Engineer: The target is a CheY-like response regulator receiver domain from Methanomicrobiales: MSGILVVDDKPAHRDQIAEILTNAGYLVTGKASSGAEAITMFHQMEPDLVTLDLIMPDMNGMDLLRIMKGTSPMVSFLICTSICHEMIADLAKRSGADALFHKPISDSSLLAAVSKILGAPHQEKEA

The starting minibinder is: GPEYKVSKEELKEIFEAIVEKLKEKGPEFEKVVEQIKEKEEEIESPPDLYMAVMNIVSGQKIPGEEKKEQYEYIAELLSEVLDEFEKR

The predicted pose of the binder on its target:
Amino acid sequence: MSGILVVDDKPAHRDQIAEILTNAGYLVTGKASSGAEAITMFHQMEPDLVTLDLIMPDMNGMDLLRIMKGTSPMVSFLICTSICHEMIADLAKRSGADALFHKPISDSSLLAAVSKILGAPHQEKEA
Amino acid sequence: GPEYKVSKEELKEIFEAIVEKLKEKGPEFEKVVEQIKEKEEEIESPPDLYMAVMNIVSGQKIPGEEKKEQYEYIAELLSEVLDEFEKR
Repeated sequence: MSGILVVDDKPAHRDQIAEILTNAGYLVTGKASSGAEAITMFHQMEPDLVTLDLIMPDMNGMDLLRIMKGTSPMVSFLICTSICHEMIADLAKRSGADALFHKPISDSSLLAAVSKILGAPHQEKEA
Repeated sequence: GPEYKVSKEELKEIFEAIVEKLKEKGPEFEKVVEQIKEKEEEIESPPDLYMAVMNIVSGQKIPGEEKKEQYEYIAELLSEVLDEFEKR
């Protein structure tokens, strides 16, 4: 089982990220609007990759990252957030993030990062 | 990899700048300031300070803005203070 969990409390941002990924052929298995919902879905779905905003209504996103990474060290994490200071980026990477992007993120930047982590989209197309 | 660190003297200056800015933001942050000061000796780096302030704000009922906006304010505030120190 593989898939991507998208975590962002703003519907427009969450849906935009999910649409970019699905249009490129990646499987989005869940969309969470809060830290609590994300933890539940993370456990149930066992995604290969999580995209995560650090700023959420119910918990510090850095704590959420640490919880998820501590539970499943093999899962990859991309941070997509409005906070861009080097200290915060360094802390996120030390907490288990594979990369951090400053919003707004372009389609190409997101897809390049996802492709680096997951490879080509999970499809049945063969050469 | 290495942690983001500053000298003890720089950390004290950063800490005091954060406390001052929170006091200027408004009286609703008074309990946050008190709890941050109680943890001063446990904070050994700017990442420690960030996590301490965010966790204190998470556990407080602060009138006014929503919790998300409070987190965003704290992250921006710390970032601004650190930028000023790094450009010196």

How does it sit?

Analyst: Every structure and outcome here is computed, not measured. The binder's third helix lays P47, Y50 and M51 across a hydrophobic patch formed by target M62, M87, I88 and L91. Its fourth helix runs from target D9, which pairs with binder K68, past I83 to H85, which meets binder S79, L82 and D83.

Engineer: Would L82I be preferred over this parent?

Analyst: No, the parent is predicted to bind better. Leucine rests against target H85 and M87, while isoleucine only grazes them. Branching nearer the backbone probably costs it reach.

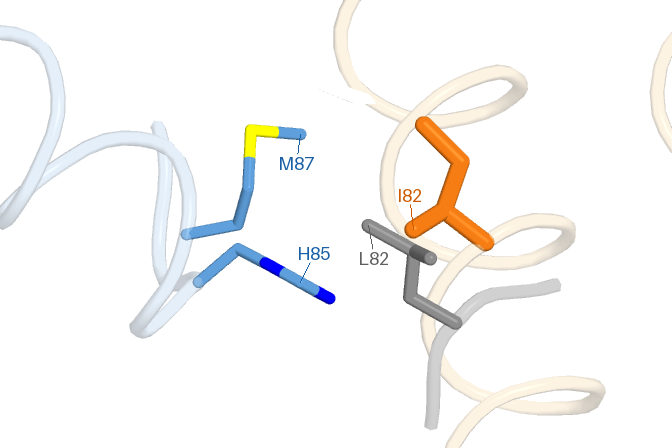
L82I beside target H85 and M87, with the old side chain gray, the new one orange and target residues blue. The close-ups each come from a single predicted structure, whose polar contacts are dashed; the text goes by what most predictions agree on, which may be fewer bonds.

Engineer: Is binding preserved, improved or reduced after N55A?

Analyst: Preserved in the prediction, and the parent stays. Asparagine only brushes target N60 and D63 here, so alanine's lack of contact apparently costs little.

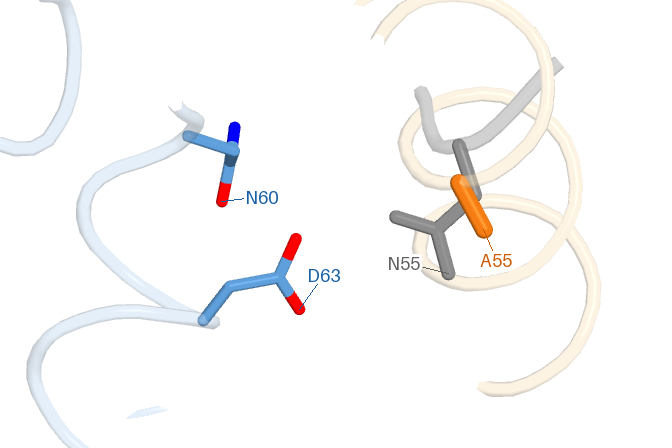
N55A near target N60 and D63.

Engineer: Does S79Y undermine what the parent does well?

Analyst: Yes, predicted binding falls sharply. Tyrosine keeps serine's contact with target H85 and hydrogen-bonds to the C84 backbone, but binder E3 loses contact with target R94. The large ring may shift the binder.

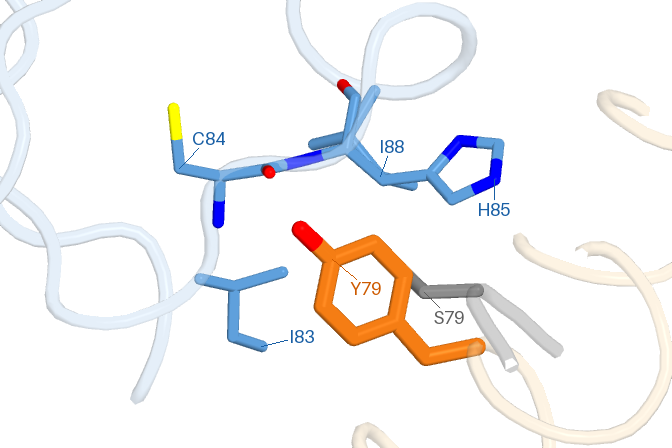
S79Y with target I83, C84, H85 and I88.

Engineer: Would P2G with S58N be preferred?

Analyst: Yes, it is predicted to bind better and becomes the parent. Binder position 2 remains peripheral, while N58 meets target M59, where serine had no lasting contact. Binder N55 also hydrogen-bonds to target D63. Neither replacement can be credited alone.

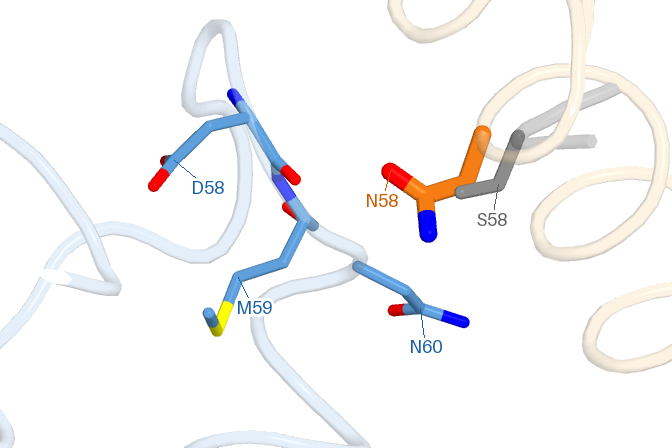
S58N beside target D58, M59 and N60.

Engineer: What happens to binding with K68Q?

Analyst: It is greatly reduced in the prediction. Lysine lies along target I55, M56 and P57 and forms a salt bridge with D9. Glutamine keeps I55 but offers D9 only a neutral hydrogen bond, suggesting that the charge matters.

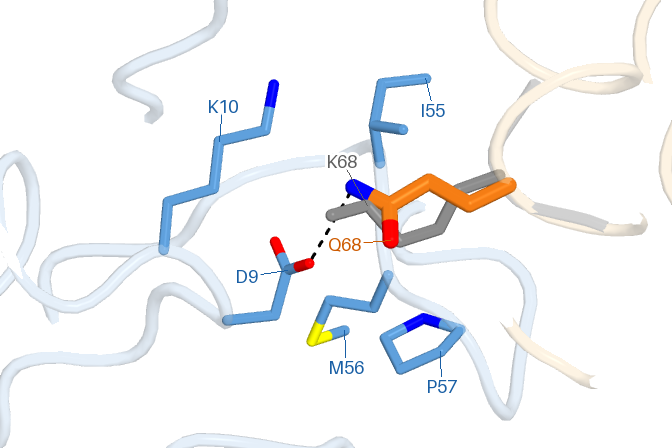
K68Q among target D9, K10, I55, M56 and P57.

Engineer: Does M51K with K68F undermine the parent?

Analyst: Yes, severely by prediction, and the binder cannot be placed reliably. The parent's M51 touches hydrophobic target M62 and L91, an awkward setting for lysine, and phenylalanine cannot pair with D9. This design doesn't separate the two.

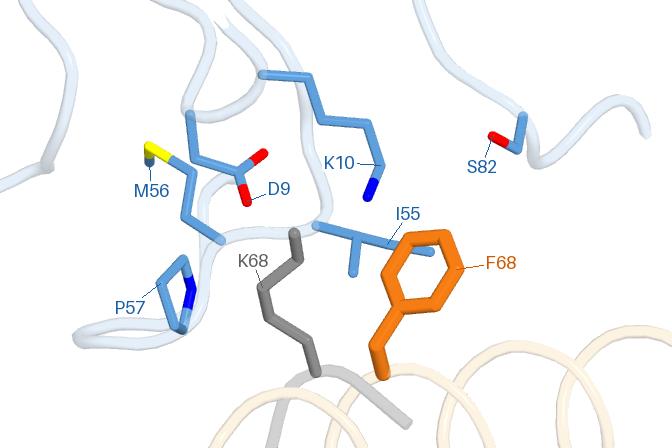
K68F near target D9, K10, I55 and P57.

Engineer: Would K68F alone be preferred?

Analyst: No, the parent is predicted to bind far better, and placement is again uncertain. Swapping the charged partner of target D9 for an aromatic ring is enough, so M51K's own effect remains unknown.

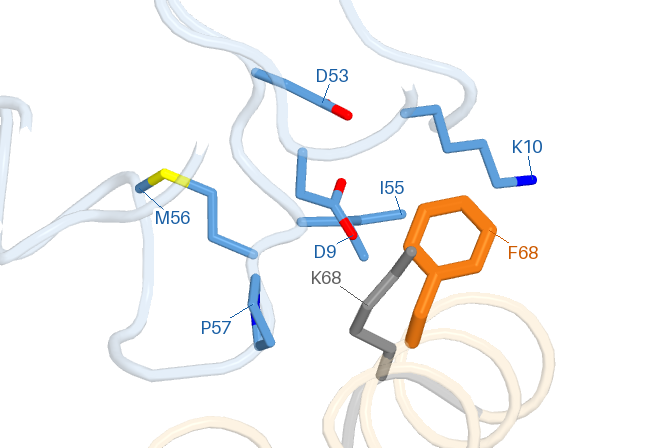
K68F with target D9, K10, D53 and I55.

Engineer: How does binding fare with A75G and D83N?

Analyst: It is predicted to drop steeply. Glycine nearly loses alanine's contact with target I83, and asparagine loses aspartate's hydrogen bond to target H85. Glycine may also loosen the helix, but either replacement could be responsible.

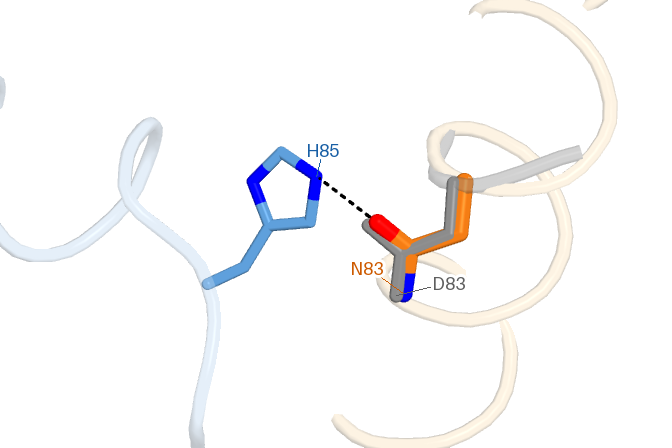
D83N beside target H85.

Engineer: Does A75V undermine the parent?

Analyst: Yes, predicted binding is weaker. Valine keeps target I83 and adds I88, but binder E72 leaves target I55. Its branched bulk may wedge the helix away.

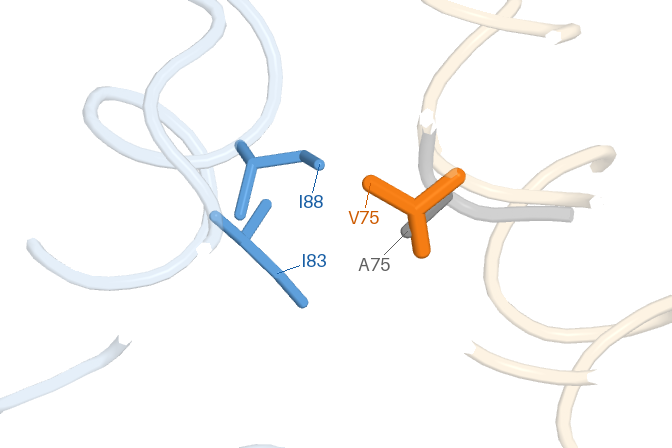
A75V against target I83 and I88.

Engineer: Would Y71A be preferred?

Analyst: Yes, it is expected to bind better and becomes the parent. Both residues touch target I55, so the ring seems dispensable. Alanine suits helices and may relieve crowding, though the contacts don't explain the gain.

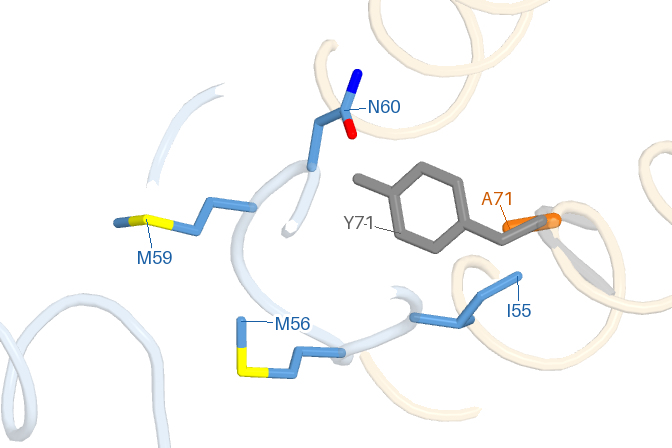
Y71A near target I55, M56, M59 and N60.

Engineer: Is binding preserved with Y50F and D83A?

Analyst: No, it is much reduced in the prediction. Phenylalanine retains target I88 and L91 and adds M87. Alanine loses the hydrogen bond to target H85, although binder E86 forms one. Suspicion falls on losing binder D83 again, but tyrosine's hydroxyl could matter too.

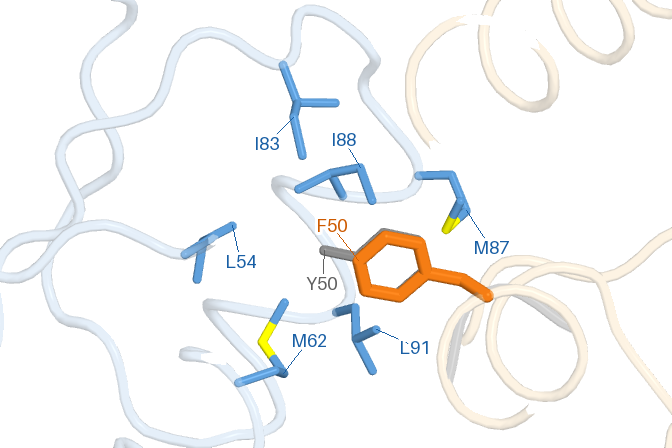
Y50F among target M62, M87, I88 and L91.

Engineer: Does Y50A with E72S undermine the parent?

Analyst: Yes, predicted binding is far worse, with no dependable arrangement of the complex. In the parent, Y50 covers target I88 and L91, and E72 touches target I55. Shrinking both probably removes needed surface, in unknown shares.

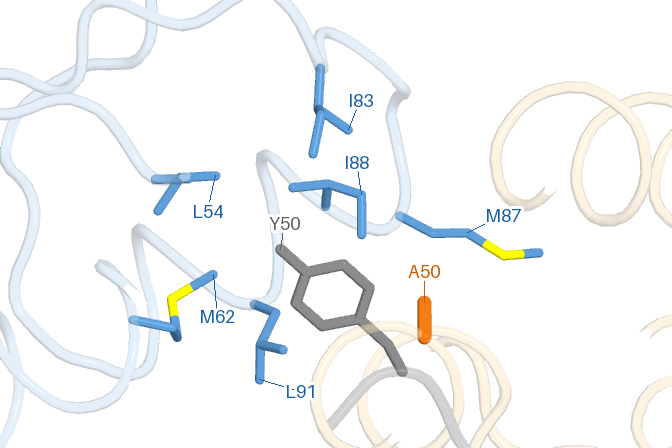
Y50A facing target M62, M87, I88 and L91.

Engineer: Would G2M with K68R be preferred?

Analyst: No, predicted binding is about equal, so the parent stays. Methionine finds no steady partner, where glycine skimmed target R94. Arginine keeps the salt bridge to target D9 and extends to D8 and D53. That fits a need for positive charge, though this design gains nothing overall.

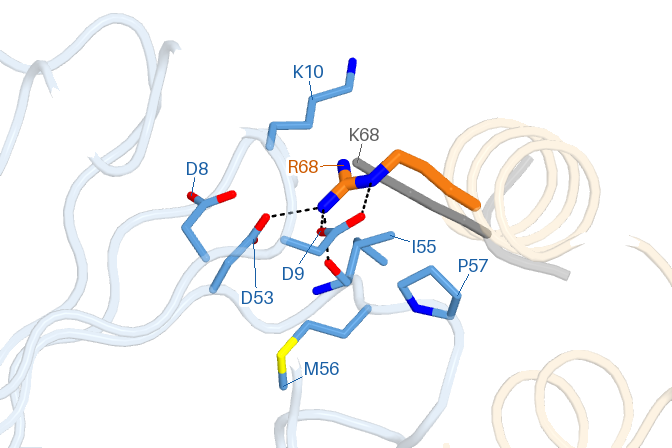
K68R with target D8, D9, K10, D53 and I55.

Engineer: What becomes of binding with E65Q and E86Q?

Analyst: The prediction is a large reduction. Binder position 65 loses its faint touch on target P57. Neutralizing binder E86 removes a likely repulsion with the target's own E86, and the glutamine only grazes target H85. Binder M54 and L78 lose target N60 and M87 respectively, but the cause of the drop is unclear.

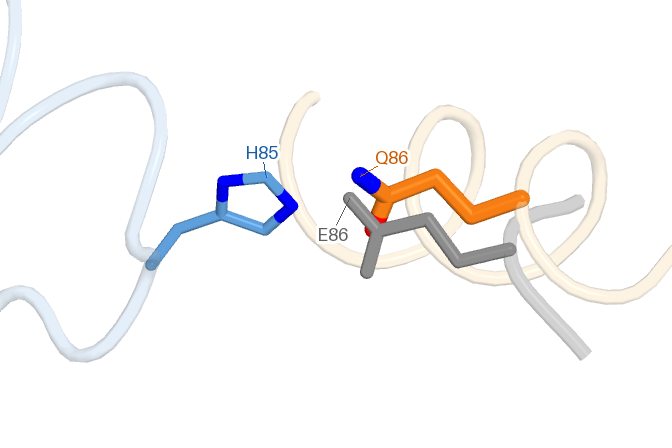
Binder E86Q near target H85.

Engineer: Does Y4F with S79N undermine the parent?

Analyst: Yes, heavily in the prediction. Phenylalanine keeps target M87 but loses tyrosine's contact with H85, while asparagine touches H85 as serine did. The fit around that histidine may suffer from either change.

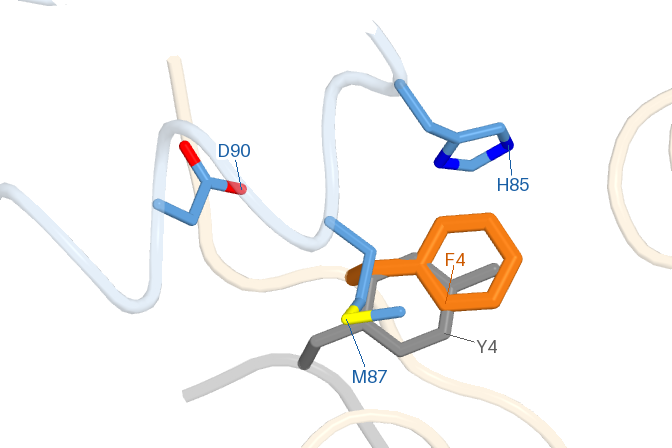
Y4F with target H85, M87 and D90.

Engineer: Would P47K be preferred?

Analyst: No, the parent is predicted to bind better. Lysine keeps proline's contacts with target M87 and L91 and forms a salt bridge with D90, but it approaches the positive R94. Repulsion, or charge beside a hydrophobic patch, may outweigh the new pairing.

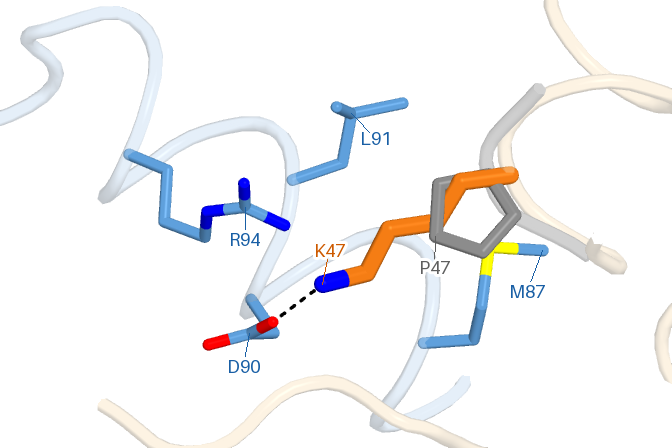
P47K among target M87, D90, L91 and R94.

Engineer: Is binding preserved, improved or reduced with P47A and S79V?

Analyst: Improved in the prediction, making this the parent. Alanine keeps target L91 but gives up M87, and valine takes over serine's contact with H85. Binder Y4 now reaches target E86 and D90, hydrogen-bonding to D90 through its own backbone. Compact nonpolar side chains may let that loop settle, though their separate effects are unknown.

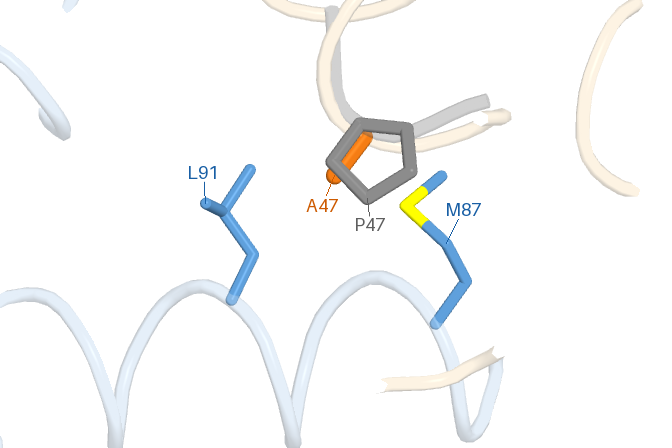
P47A beside target M87 and L91.

Engineer: Which design is best overall?

Analyst: That last one, carrying P2G, P47A, S58N, Y71A and S79V. It is predicted to bind far better than the start, with a confidently modelled interface. Its sequence is: GGEYKVSKEELKEIFEAIVEKLKEKGPEFEKVVEQIKEKEEEIESPADLYMAVMNIVNGQKIPGEEKKEQAEYIAELLVEVLDEFEKR

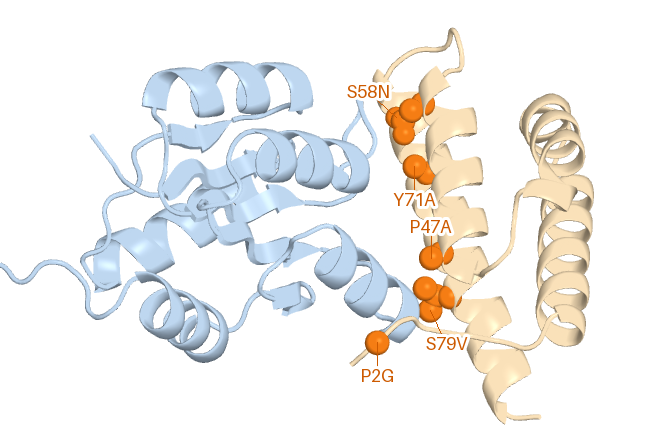
The final complex, with the target pale blue, the binder pale orange and side chains that differ from the start as orange spheres.

Engineer: What does this target want from a binder?

Analyst: The predictions most clearly favor a positive charge at binder position 68, facing target D9. Lysine works, and arginine appears tolerated. They also favor hydrophobic cover for target M62, M87, I88 and L91, supplied by binder Y50, M51 and L78. Around target H85, they favor leucine at binder position 82 and probably the hydrogen-bonding D83 and E86, along with Y4, although the evidence for those three and Y50 comes from paired replacements.

Elsewhere they lean toward compact side chains: alanine at binder positions 71 and 75 and, as a pair, A47 and V79. They disfavor glutamine or phenylalanine at 68, tyrosine at 79, lysine at 47, and branching near the backbone at 75 or 82. Extra contacts alone do not ensure better predicted binding.